Interviewer: Which surface of the target does the binder cover?

Designer: A patch of strands and neighbouring loops on the bacterial molybdopterin synthase sulfur carrier subunit, with a greasy centre and polar edges. Every structure and binding outcome here is a computed prediction, not a measurement.

Interviewer: The target reads: MKIKISVLGSTRTYTDEEEFFIELDHMSTVSDVVQKIVEIKPDLQKVMKYLSISVNNTLVARSHQVADNDEVALFSRPGGG

The starting minibinder reads: SEEEIEEGFQQIVGAVIILIEYIASKGKPVTKAKVRQMLKYLLEQNADLLEAASKRYGMTKDEIVDYLIKNDPRLARVIKRYVQ

A model of the two together, with the target as the first chain:
């Protein structure tokens, strides 16, 4: 399946691309999305645990299942947390 | 402490503002119900903050959401601009 990734706000400083696509297996979750993103954009690993994640404009947990053509956005909250 | 609670509130508001502006930039509507759901979700993901605010201020999760919508000036500005 193909997933669109958008990196928003200050999180953009950890990647050379603000929008890109990834390919995943049919039965993938947001956790699998995160793993794939870190493989291709390693600097995002530095902040990944602090990021909020939306799928199709809805905030979701890392266990949320993704579907083909889903849009995943990553963005940081200020500070830790 | 009150400072840690306020910092946590600012983190949640910041994330909600980013998501509101992102949705609006795509020409999609954002409703007040959606904003409340975003705030509620992020509070639920930070149980320590939720408990601290409940103990310190006596507010339920829904009261915290109402408080932030009413009293956070950044969120109020974004809601006025983008939210239906």
């Amino acid at each position: 399946m193909k997933i669109k990734i958008s990196v928003l706000g200050s999180t953009r400083t950890y990647t050379d691309e603000e929008e890109f696509f990834i390919e995943l297996d049919h039965m993938s979750t947001v956790s699998d999305v995160v793993q794939k993103i870190v493989e291709i954009k390693p600097d995002l690993q530095k902040v990944m645990k602090y990021l909020s994640i939306s799928v199709n404009n809805t905030l979701v947990a890392r266990s949320h299942q993704v579907a083909d053509n889903d849009e995943v956005a990553l963005f940081s909250r200020p500070g830790g947390g | 402490s009150e400072e840690e609670i306020e910092e946590g509130f600012q983190q949640i508001v910041g994330a909600v503002i980013i998501l509101i502006e992102y949705i609006a930039s795509k020409g999609k509507p954002v409703t007040k119900a959606k904003v409340r759901q975003m705030l509620k979700y992020l509070l639920e993901q930070n149980a320590d903050l939720l408990e601290a605010a409940s103990k310190r201020y006596g507010m339920t999760k829904d009261e915290i959401v109402d408080y932030l919508i009413k009293n956070d000036p950044r969120l109020a500005r974004v809601i006025k601009r983008y939210v239906q």

In the binder's first helix, A15 rests against target F75 and R77. Does A15R diminish binding?

Designer: No, predicted binding is greatly enhanced. The arginine hydrogen-bonds to target S52 and the Y50 backbone while lying along F75 and S76. It probably reaches polar partners that alanine cannot. Binder Q11 loses a backbone bond to target G80, but this variant becomes the incumbent, the design to beat.

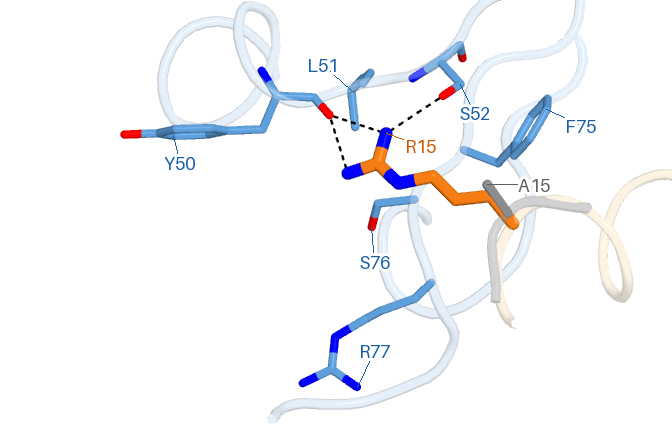
A15R near target Y50, S52 and F75, with the old side chain gray, the new one orange and target residues blue. Throughout, dashed lines are the polar contacts of just the one model drawn; the discussion ignores those that don't recur across predictions.

Interviewer: In the second helix, Q37 has no lasting contact, while Y41 touches target L59 and V60 and bonds to the V60 and A61 backbone. Should I prioritize Q37E+Y41F?

Designer: Yes, predicted binding rises, and both swaps carry forward. E37 grazes target T58, and F41 keeps the greasy contacts. The tyrosine's hydrogen bonds seem dispensable, though neither swap can take sole credit.

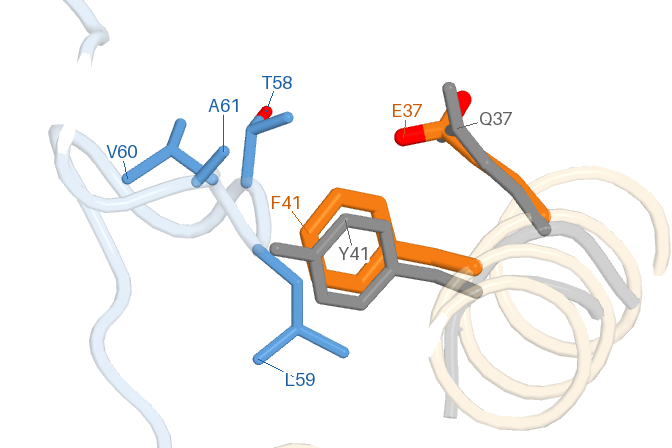
Q37E+Y41F beside target T58, L59, V60 and A61.

Interviewer: Binder L42 leans on target L59. How does L42W rank against the incumbent?

Designer: Far below, with no reliable binding pose predicted. The bulky indole probably cannot fit where leucine does.

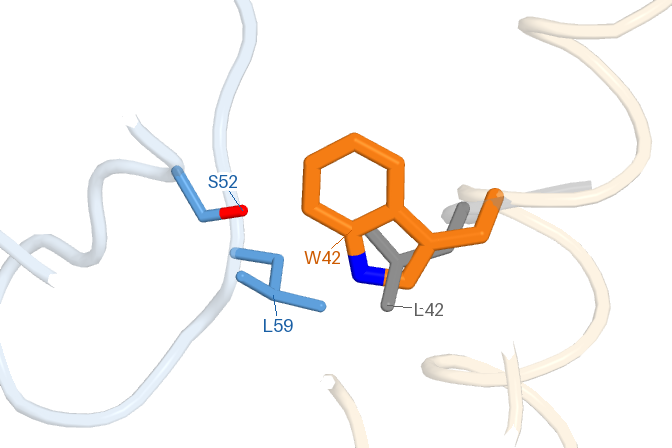
L42W with target S52 and L59.

Interviewer: Binder E37 only brushes target T58. Does E37L diminish binding?

Designer: No, predicted binding is about the same, and the incumbent stays. Leucine finds no stable partner, and binder K34 loses its bond to T58. Position 37 looks peripheral.

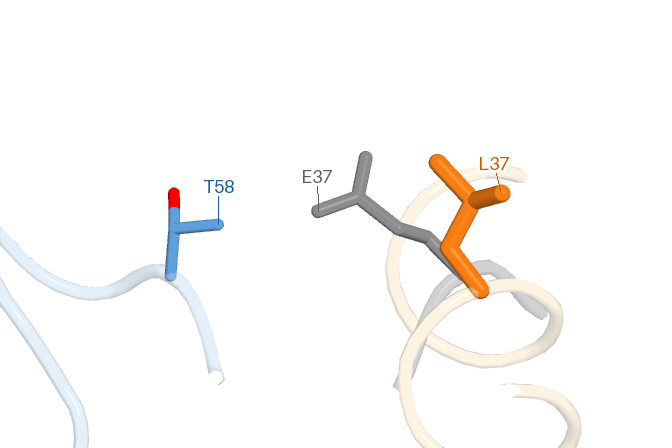
E37L near target T58.

Interviewer: Binder K34 hydrogen-bonds to target T58 and the N57 backbone, and F41 covers L59 and V60. Should I prioritize K34E+F41Q?

Designer: No, predicted binding falls sharply. E34 disengages, Q41 retains only L59, and binder L19 slips off target S54. Polar glutamine may cover that greasy spot poorly, but the charge reversal could also contribute.

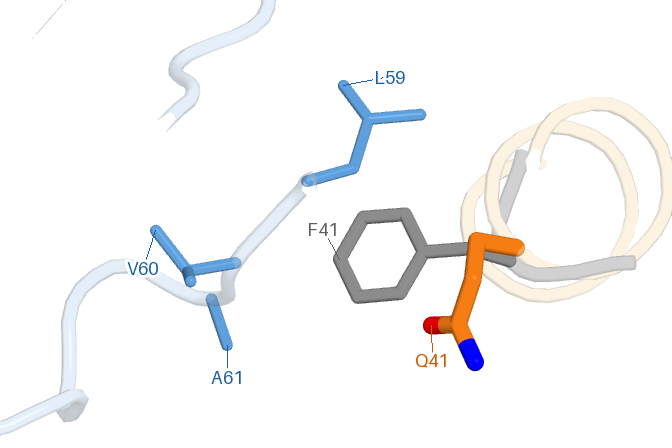
F41Q beside target L59, V60 and A61.

Interviewer: Binder R15 bonds to target Y50 and S52, L19 touches S54, L59 and F75, and E37 skims T58. Where does R15Y+L19F+E37K rank?

Designer: Far below the incumbent, and the prediction cannot place it with confidence. The new rings may crowd the centre, though the swaps cannot be separated.

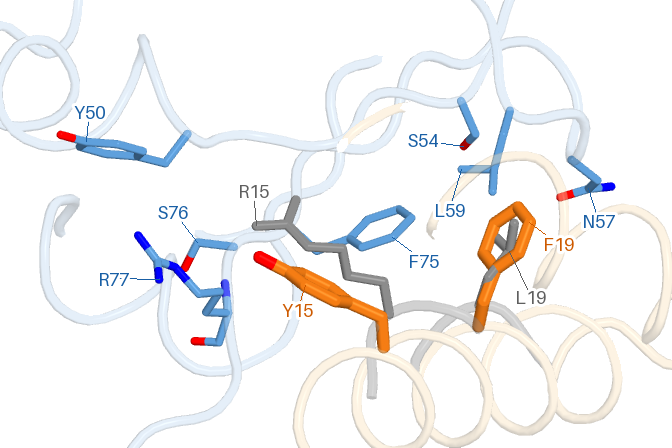
R15Y+L19F with target Y50, S54, L59 and F75.

Interviewer: Does K34A, at the lysine bonded to target N57 and T58, diminish binding?

Designer: No, predicted binding is essentially undiminished, and the incumbent stays. Those bonds vanish, as does binder L19's contact with target S54. Perhaps water replaces them cheaply. That points to F41Q or the added negative charge in the earlier pair.

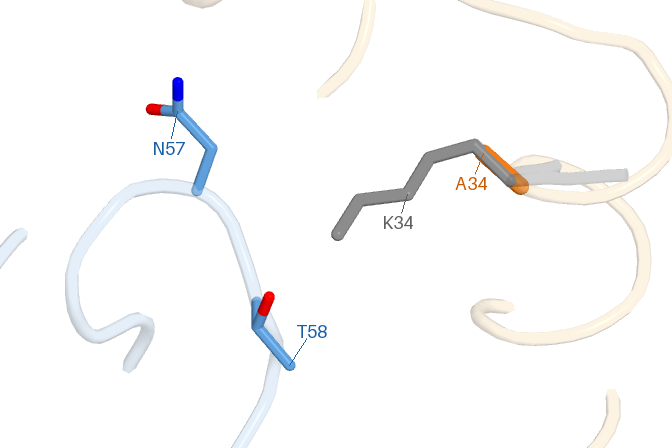
K34A near target N57 and T58.

Interviewer: Binder I23 sits against target N57, which K28, in a binder loop, just reaches. Should I prioritize I23H+K28M?

Designer: No, predicted binding drops steeply, leaving no trustworthy pose. Histidine may fit poorly in isoleucine's place, but neither swap is seen alone.

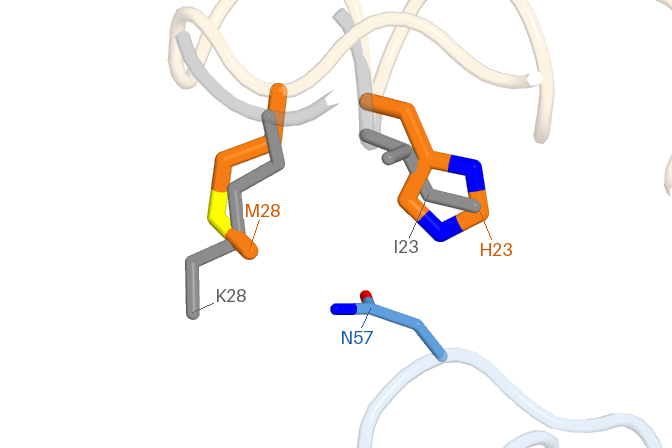
I23H+K28M with target N57.

Interviewer: How does R15S+K34M rank? It replaces the binder arginine bonded to target Y50 and S52 and the lysine bonded to N57 and T58.

Designer: Far below the incumbent in the prediction. S15 touches only F75 and M34 has no partner, although binder F41 gains target A61. Since position 34 tolerates alanine, the short serine is the likelier cause.

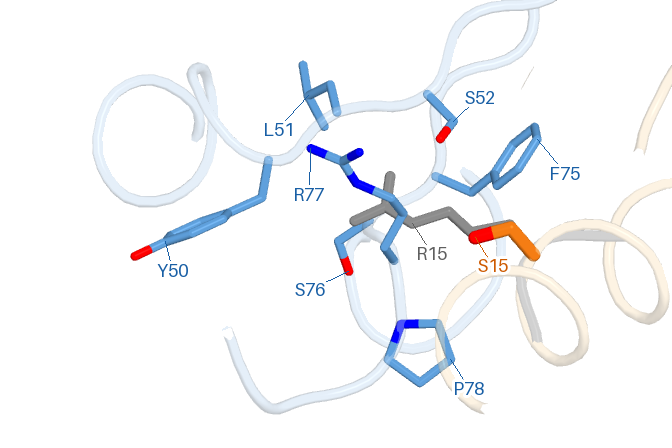
R15S near target Y50, S52 and F75.

Interviewer: Binder Q11 grazes target R77, and L42 meets L59. Does Q11M+L42H diminish binding?

Designer: Yes, heavily, in a prediction that settles on no dependable pose. Given the tryptophan result, I suspect the ring at 42, without clearing M11.

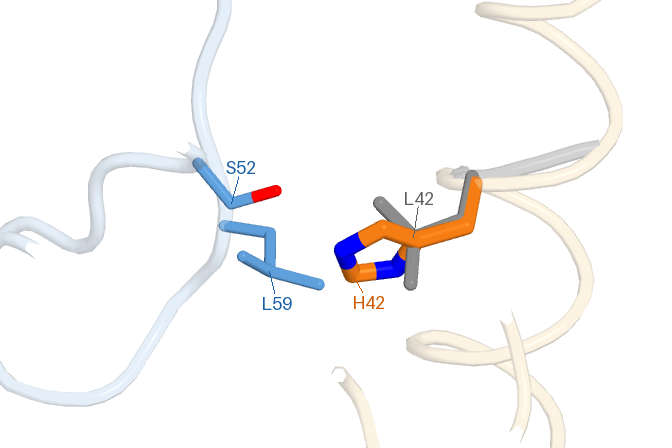
L42H, with the variant laid onto the earlier design's pose, near target S52 and L59.

Interviewer: Binder Y22 bonds to target S6 and E71 and touches L8, while Q11 still skims R77. Should I prioritize Q11D+Y22L?

Designer: There is no particular reason to: predicted binding is about unchanged, so the incumbent stays. D11 forms a salt bridge with R77, L22 keeps only L8, and binder L19 gains target N57. A gain and a loss may cancel, or both may be minor.

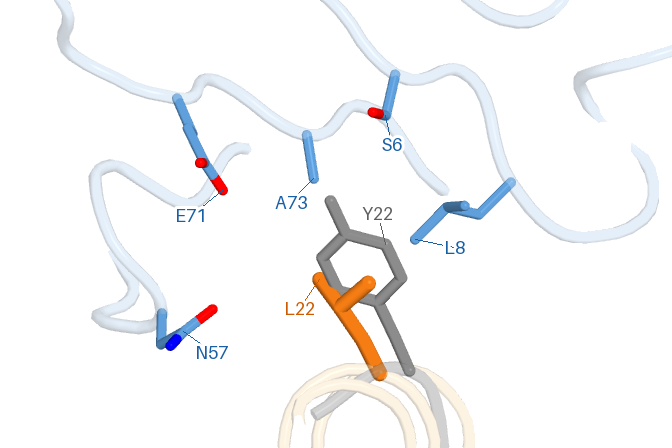
Y22L beside target S6, L8 and E71.

Interviewer: Binder Q11 and K28 lightly touch target R77 and N57 respectively, and Q45 has no regular partner. Where does Q11D+K28L+Q45H rank?

Designer: Above the incumbent in predicted binding, so all three swaps carry forward. D11 again pairs with R77, while L28 and H45 merely brush N57 and A61. The salt bridge, now with Y22 intact, is the likeliest explanation, though it isn't isolated.

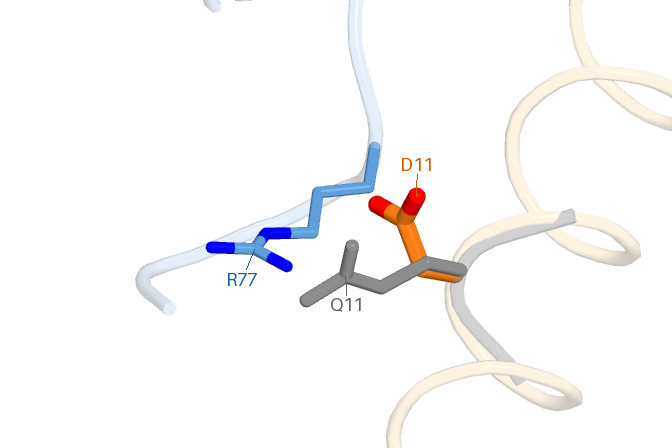
Q11D with target R77.

Interviewer: Binder K26 bonds to target N57 and forms a salt bridge with E71, and L42 rests on L59. Does K26R+L42T diminish binding?

Designer: Yes, the predicted loss is large. R26 keeps E71 but loses N57, and T42 scarcely reaches L59. Either could matter, though position 42 appears to need leucine's size and greasiness.

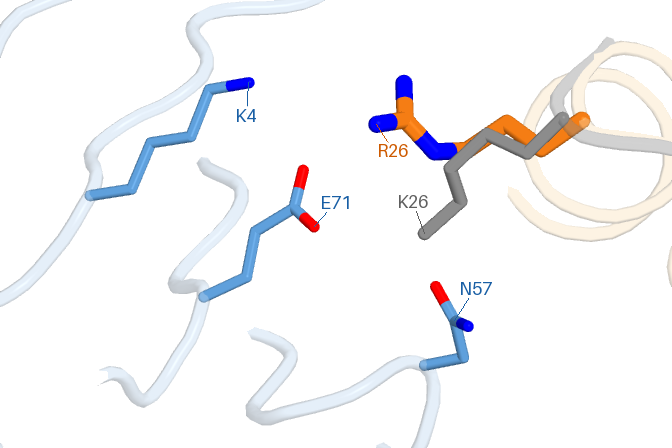
K26R near target K4, N57 and E71.

Interviewer: Binder Q10 and E51 make no sustained target contact, while R15 holds target Y50 and S52. Should I prioritize Q10R+R15A+E51R?

Designer: No, predicted binding falls a long way. Neither new arginine engages, and A15 only touches F75 and R77. Positive charge elsewhere apparently cannot replace R15's hydrogen bonds.

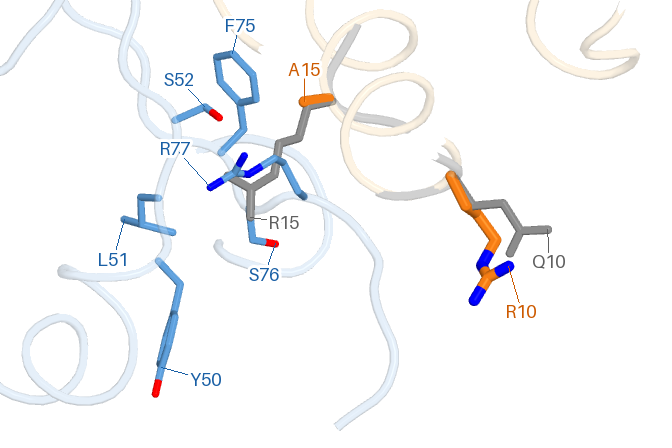
R15A+Q10R with target Y50, S52, F75 and R77.

Interviewer: How does R15Q+K26H rank, changing the binder's links to target Y50 and S52, and to N57 and E71?

Designer: Far below the incumbent, as modelled. Q15 still bonds to S52 and touches F75 and R77, but misses Y50. H26 loses its partners altogether. Both losses plausibly contribute.

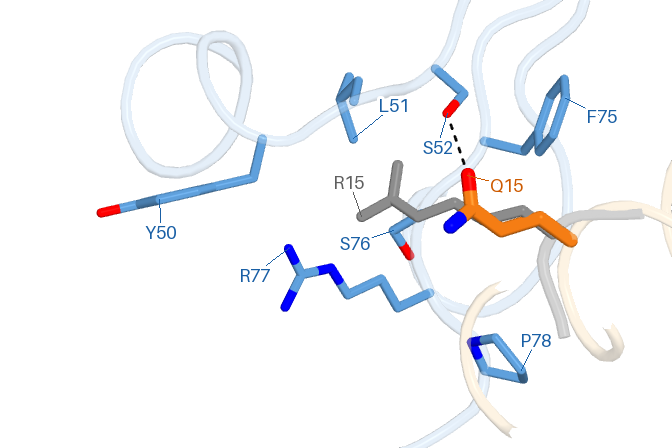
R15Q near target Y50, S52, F75 and R77.

Interviewer: Does R15Y+K34T diminish binding? The old residues again bond to target Y50 and S52, and to N57 and T58.

Designer: Yes, predicted binding is much weaker. T34 disengages. Y15 keeps the Y50 backbone bond and lies against S52, F75, S76 and R77, but doesn't hydrogen-bond to S52. Broad contact seems a poor substitute for arginine's bonding pattern.

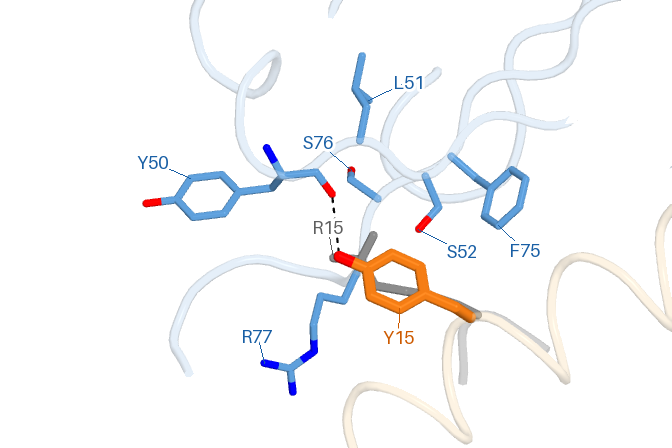
R15Y beside target Y50, S52, F75 and S76.

Interviewer: Besides R15's bonds to target Y50 and S52, binder L19 covers S54, L59 and F75, and F41 covers L59 and V60. Should I prioritize R15D+L19Y+F41W?

Designer: No, predicted binding falls far. D15 keeps only F75, Y19 trades L59 for N57, and W41 loses V60. Binder D11 and L28 gain contacts, but K26 loses N57, K34 loses T58 and L42 leaves L59. Larger rings may disturb the fit, compounding the loss of arginine.

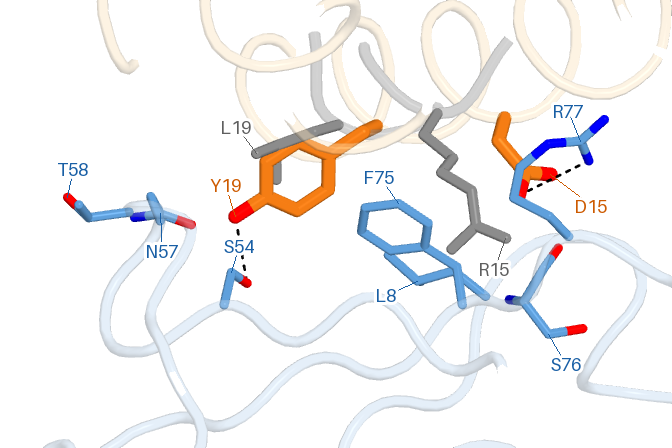
R15D+L19Y with target S54, N57, F75 and R77.

Interviewer: Where does R15A alone rank, replacing the residue bonded to target Y50 and S52?

Designer: Far below the incumbent in predicted binding. Alanine touches only F75. This isolates the arginine's contribution and suggests that the other retained swaps cannot make up for it.

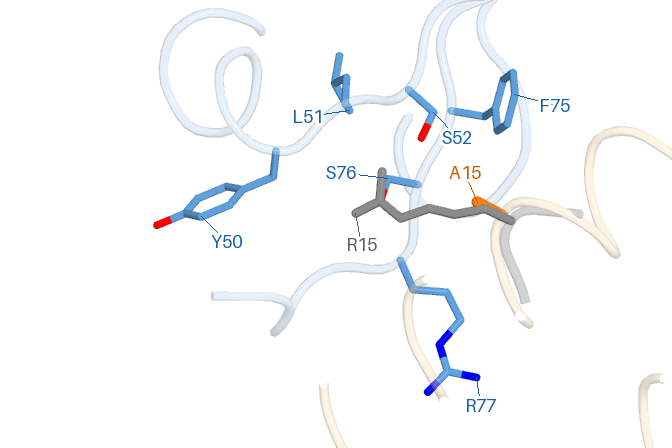
R15A near target Y50, S52 and F75.

Interviewer: Which design comes out best overall?

Designer: Q11D+A15R+K28L+Q37E+Y41F+Q45H, with a confidently modelled interface and far better predicted binding than the start. It reads: SEEEIEEGFQDIVGRVIILIEYIASKGLPVTKAKVREMLKFLLEHNADLLEAASKRYGMTKDEIVDYLIKNDPRLARVIKRYVQ

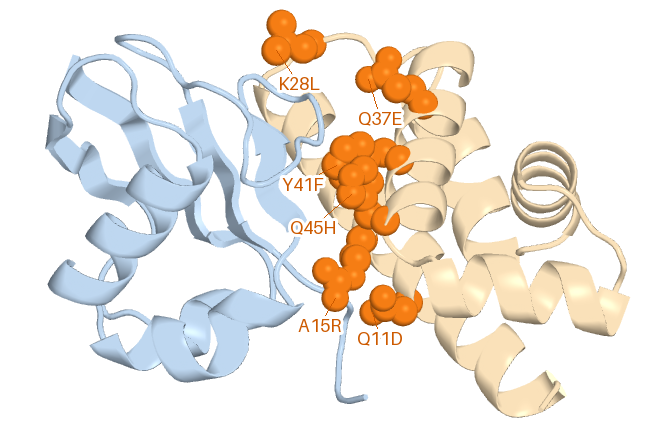
The final complex, target pale blue and binder pale orange, with side chains that differ from the start as orange spheres.

Interviewer: So what does this target want from a binder?

Designer: Most clearly, the predictions favor arginine at binder position 15, bonding to target S52 and the Y50 backbone. They favor greasy side chains over target L8, L59, V60 and F75, supplied by binder I18, L19, M38, F41 and L42, although I18 and M38 are never varied. At the edges, with less certainty, they favor binder D11 opposite target R77, K26 opposite E71 and N57, I23 against N57, and Y22 by S6 and L8. Binder position 34 tolerates alanine and 37 tolerates leucine. The predictions argue against replacing R15 or putting tryptophan at 42 and, from combined swaps only, against rings at 19 and polar side chains at 41 or 42.